Substitutions in a minibinder against a class II aldolase/adducin domain protein

The target was a class II aldolase/adducin N-terminal domain-containing protein from Gammaproteobacteria. Its binding site combined hydrophobic and charged side chains on helices with neighbouring, largely polar loops.

Target sequence: MNAKEQLVLYYRLLCQHSLNDSHSGNGSMRLDDTFIITKTGACADTIQPDELITCQFEQTLPAKASLDAGIHRTIYQAQNTCQAVLHAHNPYTIALTLNSNQFCPVDFEGRLYFGDLEVITCEEDNYLDVMPNRIAESLKKQPIAIVQSHGVYAAADNIELAYKWLRSIEQSAKIKWLAQQV

Starting minibinder, 93 residues: GRFRSVEERTEFFVDVIRRFRRQGGDLSAYAARYAPFAAALRHIEERGESAASVMASATDDQKFAIRRLFRIAYFNDPDFSAVAYRSFAEFMQ

Predicted complex (target, then binder):
Amino acid sequence: MNAKEQLVLYYRLLCQHSLNDSHSGNGSMRLDDTFIITKTGACADTIQPDELITCQFEQTLPAKASLDAGIHRTIYQAQNTCQAVLHAHNPYTIALTLNSNQFCPVDFEGRLYFGDLEVITCEEDNYLDVMPNRIAESLKKQPIAIVQSHGVYAAADNIELAYKWLRSIEQSAKIKWLAQQV
Amino acid sequence: GRFRSVEERTEFFVDVIRRFRRQGGDLSAYAARYAPFAAALRHIEERGESAASVMASATDDQKFAIRRLFRIAYFNDPDFSAVAYRSFAEFMQ
Repeated sequence: MNAKEQLVLYYRLLCQHSLNDSHSGNGSMRLDDTFIITKTGACADTIQPDELITCQFEQTLPAKASLDAGIHRTIYQAQNTCQAVLHAHNPYTIALTLNSNQFCPVDFEGRLYFGDLEVITCEEDNYLDVMPNRIAESLKKQPIAIVQSHGVYAAADNIELAYKWLRSIEQSAKIKWLAQQV
Repeated sequence: GRFRSVEERTEFFVDVIRRFRRQGGDLSAYAARYAPFAAALRHIEERGESAASVMASATDDQKFAIRRLFRIAYFNDPDFSAVAYRSFAEFMQ
């Protein structure tokens, strides 16, 4: 399975497992001195490999690339080992962090994988200027970055591992929510 | 029984790597993949007195490499992940 096929598969899986709706989130994979990314307005249910946008690190990002393409580029530039970035609107993770600057897992694997996690906030009107660097710096410390009210970014040495981190944090958040109901 | 900071968790990662190596485990295949991983392993060996001594002398770049090496080994090596699980279970007590 080539890189474009892998990206489509995992972007679709985010939707299939309700981490995104059909048109939310984005994903990218590094290809040497370029990266491929989901387009603006991508539909996870129907996206094809030939719809992915190739971006050059040293050139203006194509207008059709995801609106998050600048965030993805900044992550790759901060971590030269990073091969994949996935972004999803994880419902349980978002819900439990709406009013907190921290997420603290209660389950064994959540505590092992993540520990206590900073939740990134932005109170400024210049979100697109500030957030790429804040997310990229957070991803040097943790495999995922939680952005309050928005969602989660995962960065990893391969796309399957980035996907695992998004699924794992959501599982931990779901367990915490369920534990609070008993 | 939780990591309250990235520093505490990184120190735990160092301790797991040291324990795995003392049991005869080998991380050279993962370290050979990327020069900072090999450098991180050499730093852990040079400061082999304790995980604390490794952390006290590690740069931020070395700590980043340690965290990445831990995660890739955990994902790909069942023997490594078993040591990590047992070590974390002990930490939780």

All structures were computed, and every statement about binding rests on a predicted score for the interface, not on a measurement.

In the starting model, binder helix 4 ran from target Q79 and K140 to target L161 and W165. Binder helix 5 covered target F108, R111 and L112, while the N-terminal loop and helix 1 met target F114, D116 and K141. Each design was made from, and compared with, the baseline, meaning the best sequence up to that point.

Design 1, R67→Y in helix 4, was predicted to weaken binding greatly. The arginine had hydrogen-bonded to the backbone of target K140 and lain against K141. A rigid ring probably could not reproduce that reach, although the variant gave no reliable model in which to check this.

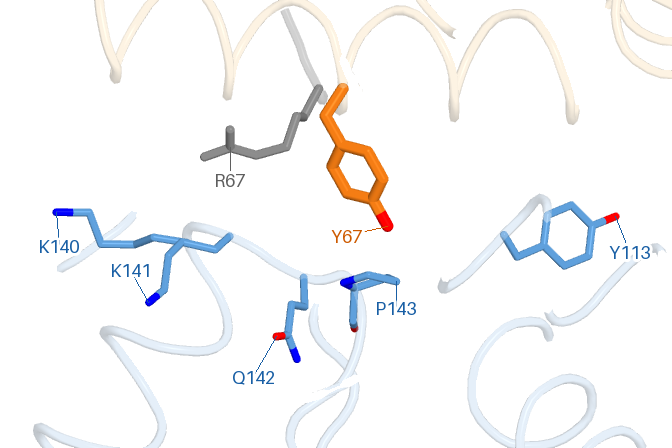
R67→Y beside target K140 and K141, with the old side chain gray, the new one orange and target residues blue. In every panel, a dashed line is a polar contact in that particular model; the discussion ignores those that don't recur across predictions.

Design 2 combined F64→Y and F75→L and was far inferior by the score. In helix 4, F64 had rested on target Q79 and K140, and F75 on target E160, L161 and K164. The variant could not be placed with confidence, so its contacts were unknown, and the starting sequence remained the baseline.

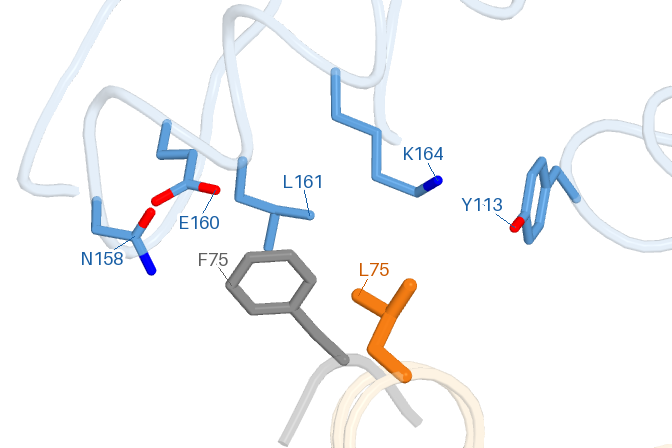
F75→L near target E160, L161 and K164.

Design 3, with F64→Y and Y74→L, was predicted to improve binding and became the baseline. Y64 kept the ring's packing and added hydrogen bonds to target Q79 and T81, suggesting that a hydroxyl suited this polar loop. L74 touched target Y113 but no longer L112, and binder Y85 gained a hydrogen bond to target Y113. The two substitutions were not separated, but the presence of Y64 here made F75→L the likelier liability in design 2.

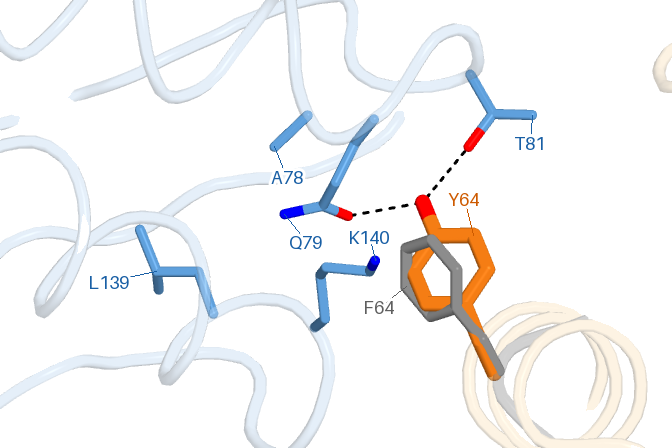
F64→Y beside target Q79, T81 and K140.

In design 4, R9→L in helix 1 was predicted to strengthen binding substantially, and it was carried forward. Leucine gave up the arginine's hydrogen bonds to the backbone of target F114 and K141 but stayed against F114, and binder F37 gained contact with target T81. Partly burying a charge beside F114 may have cost more than those hydrogen bonds returned.

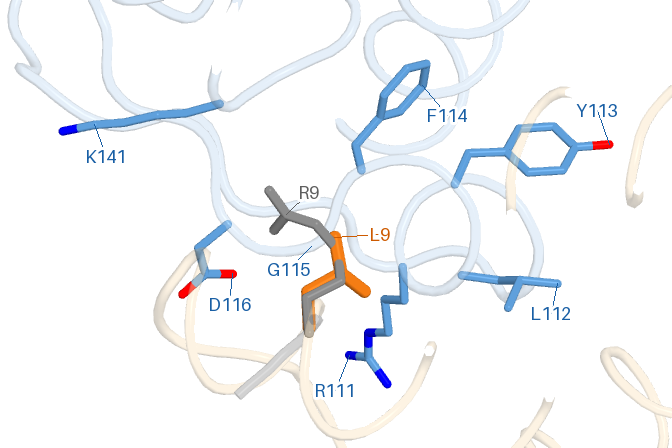
R9→L near target F114 and K141.

Design 5 paired R2→M with F75→I and was predicted to be highly deleterious. In the N-terminal loop, methionine lost the salt bridge to target D116 and only grazed the surface. I75 met target Y113 and K164 but left E160 and L161, perhaps because a short, branched side chain could not span the patch covered by the ring. The hydrogen bonds from binder Y64 to target T81 and from binder Y85 to target Y113 also disappeared.

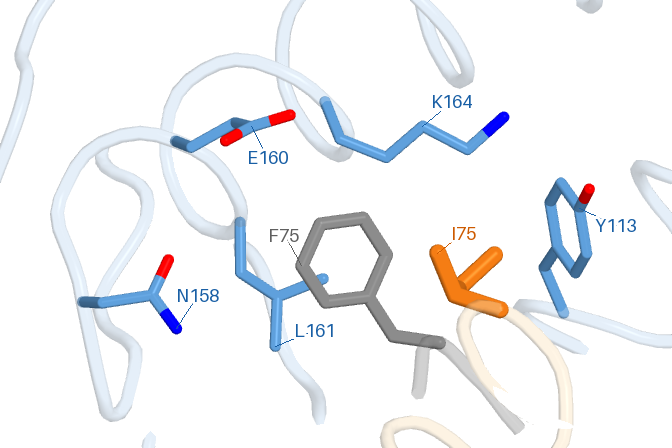
F75→I among target Y113, E160, L161 and K164.

Design 6, carrying R67→E and R68→K, was predicted to impair binding severely. In the baseline, R67 hydrogen-bonded to the backbone of target K140 and K141, and R68 to target Q79 and T81. No dependable model of the variant emerged. Glutamate cannot donate hydrogen bonds to backbone carbonyls, which may have mattered more than any attraction to the two lysines.

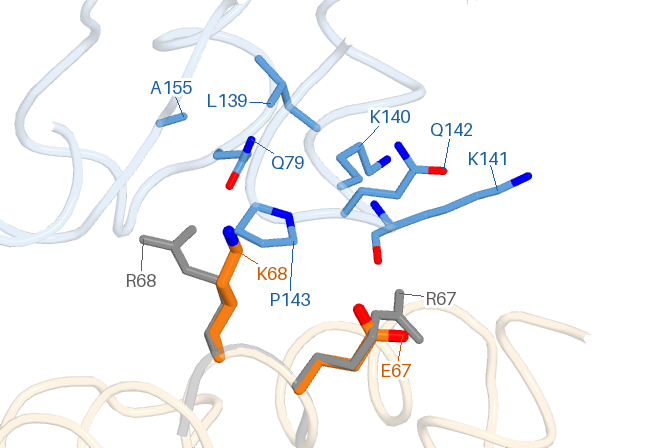
R67→E and R68→K, laid onto the earlier design's pose, near target Q79, K140 and K141.

Design 7 introduced Y34→I and F37→Y, a pair that was predicted to be beneficial and entered the baseline. Binder loop residue 34 had lain against target N80 and T81, and as isoleucine it largely withdrew from the interface. In helix 2, where F37 had touched only target T81, Y37 packed against and hydrogen-bonded to both T81 and D157. This bridge between two target loops plausibly explained the gain, though neither substitution was tested alone.

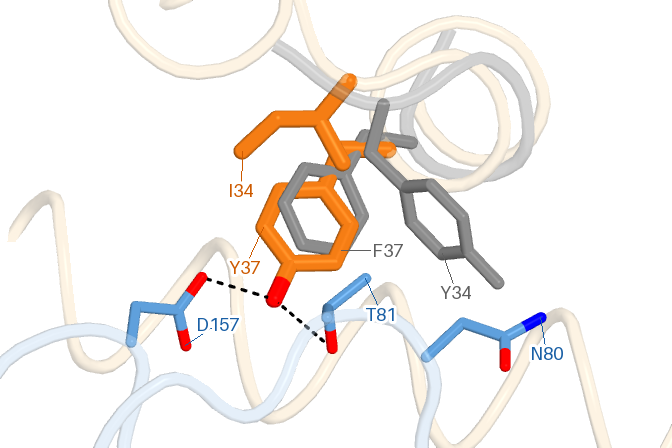
Y34→I and F37→Y beside target N80, T81 and D157.

Design 8, A89→V in helix 5, was predicted to be neutral and was not retained. Both side chains rested on target F108, and the larger valine found no additional partner.

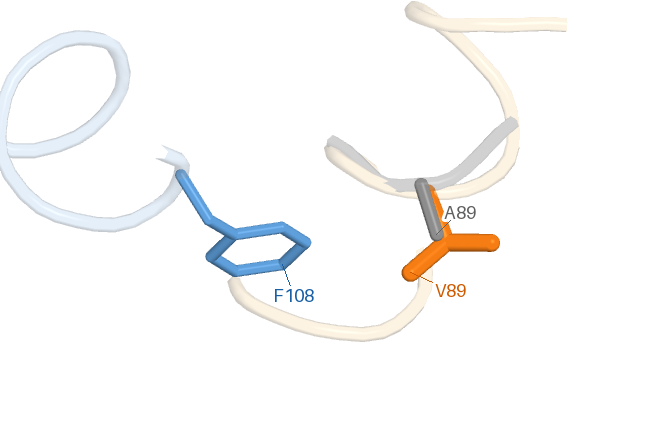
A89→V next to target F108.

With R2→L and I72→W, design 9 was inferior by the score. L2 exchanged the salt bridge to target D116 for packing against target R111. In helix 4, W72 touched target D157 as isoleucine had, but binder Y37 lost its packing on target T81 and D157. Either the missing charge or crowding by the indole could have been responsible.

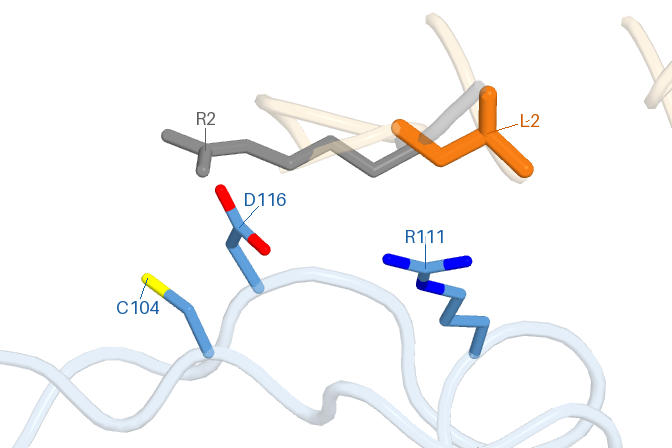
R2→L near target R111 and D116.

Design 10, F3→N with I72→Y, was predicted to weaken binding. N3 lay against target D116, but the backbone hydrogen bond to that residue passed from binder position 3 to R4, and binder R2 lost its salt bridge. Y72 kept the contact with target D157. The shifted N-terminal loop was a plausible cause, although a cost from the tyrosine could not be excluded.

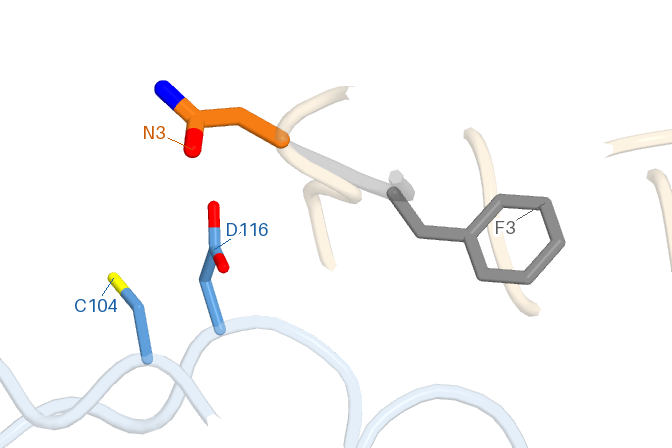
F3→N near target C104 and D116, with the old binder laid onto the new pose.

In design 11, R71→F and I72→Y together were predicted to be very harmful. R71 in helix 4 had hydrogen-bonded to the backbone of target Y113 while lying against P143 and W165. Phenylalanine touched Y113 and W165 but lost both the hydrogen bond and P143. Y72 made no consistent contact in place of the one with target D157, and binder Y37 and R68 also lost packing.

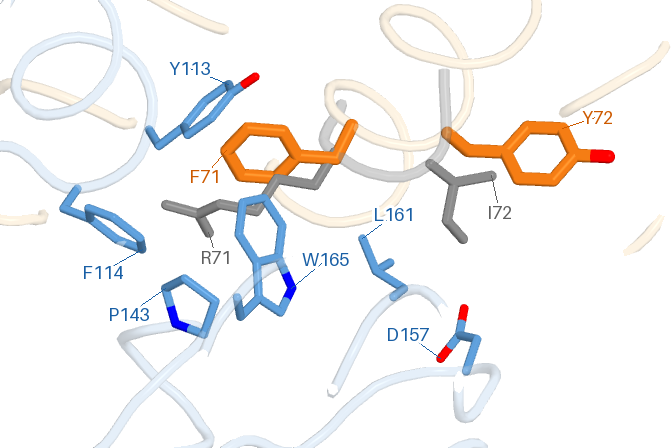
R71→F and I72→Y among target Y113, P143, D157 and W165.

Design 12 made the reversions Y37→F and Y64→F, which were predicted to impair binding. F64 still rested on target Q79 and K140, but without hydrogen bonds, and F37 lost its hold on target T81 and scarcely reached D157. Because only two hydroxyl groups were removed, the result supported their joint value at these polar loops.

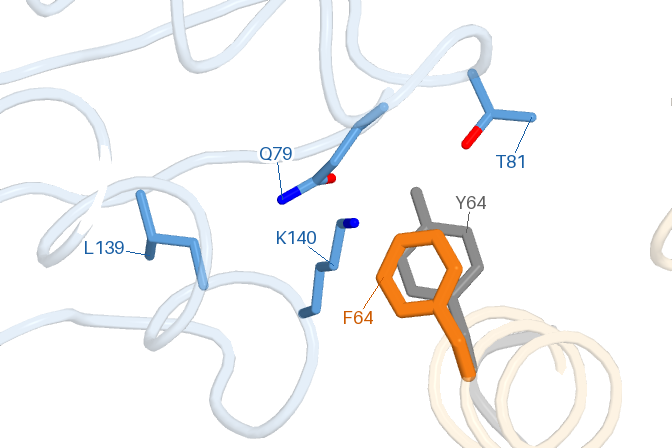
Y64→F beside target Q79, T81 and K140.

Design 13 combined F3→W and R68→K and was predicted to be deleterious. W3 lost the backbone hydrogen bond to target D116, and the neighbouring R2 salt bridge went with it. K68 preserved the arginine's hydrogen bond to target Q79 and salt bridge to D157, but not its packing on A156. Binder I72 also lost contact with target D157, so either region could have contributed.

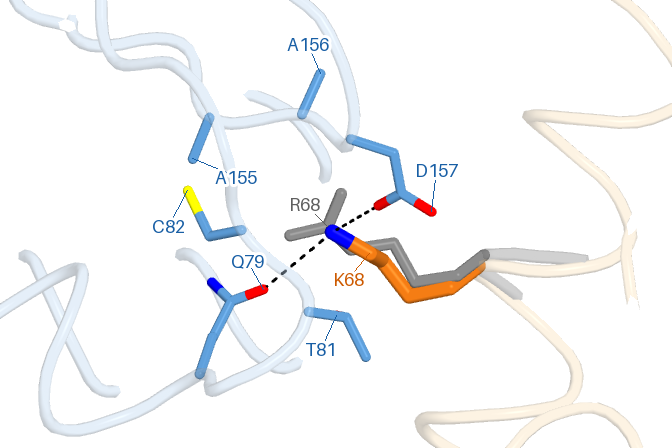
R68→K near target Q79, A156 and D157.

Design 14, R71→F alone, was far inferior by the score. As in design 11, the ring met target Y113 and W165 but gave up P143 and the hydrogen bond to the Y113 backbone. This substitution was therefore sufficient for a large predicted loss, which suggested that aromatic packing could not replace the arginine's polar contact.

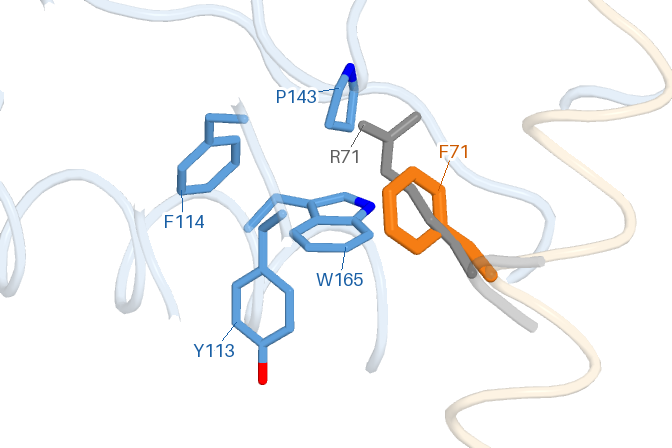
R71→F among target Y113, P143 and W165.

Design 15, R71→W, was predicted to weaken binding, though less than phenylalanine had. Tryptophan also lacked the hydrogen bond to target Y113, but it retained P143 and W165 and added Q142. Its broader packing may have offset part of the loss.

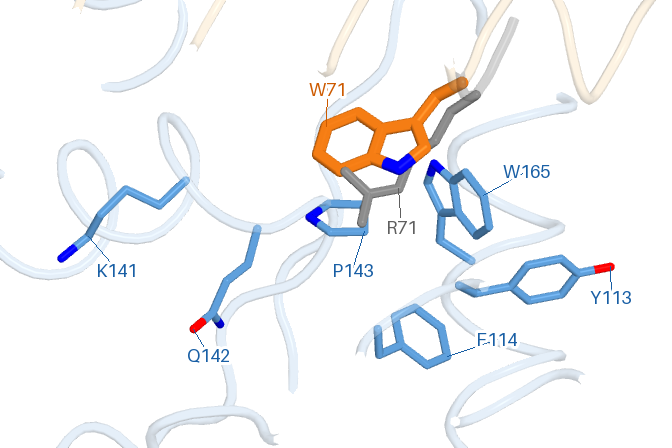
R71→W beside target Q142, P143 and W165.

The best sequence overall was design 7, which carried R9→L, Y34→I, F37→Y, F64→Y and Y74→L. It was far superior to the start by the score, and its interface was modelled with confidence.

Final sequence: GRFRSVEELTEFFVDVIRRFRRQGGDLSAYAARIAPYAAALRHIEERGESAASVMASATDDQKYAIRRLFRIALFNDPDFSAVAYRSFAEFMQ

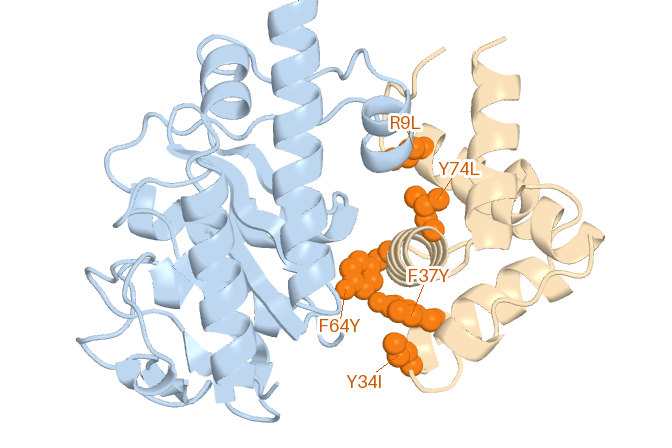
The final complex, with the target pale blue, the binder pale orange and side chains that differ from the start as orange spheres.

The predictions favored a binder anchored through helix 4, with arginines at positions 67 and 71 donating hydrogen bonds to the target backbone at K140, K141 and Y113. They favored tyrosines at binder positions 37 and 64, facing target Q79, T81 and D157, and leucine over arginine at position 9, against target F114. Binder Y85 and F88, which were never varied, covered target F108 and L112, while position 74 accommodated leucine and position 89 either alanine or valine.

On the less direct evidence of paired substitutions, the predictions also favored keeping binder R2 and F3 at target D116, binder R68 and I72 near target D157, and binder F75 across target E160, L161 and K164. The clearest changes to avoid were aromatic replacements of binder R67 or R71. Uncharged residues at position 2, bulky rings at 72 and smaller aliphatic side chains at 75 appeared only in designs predicted to bind more weakly.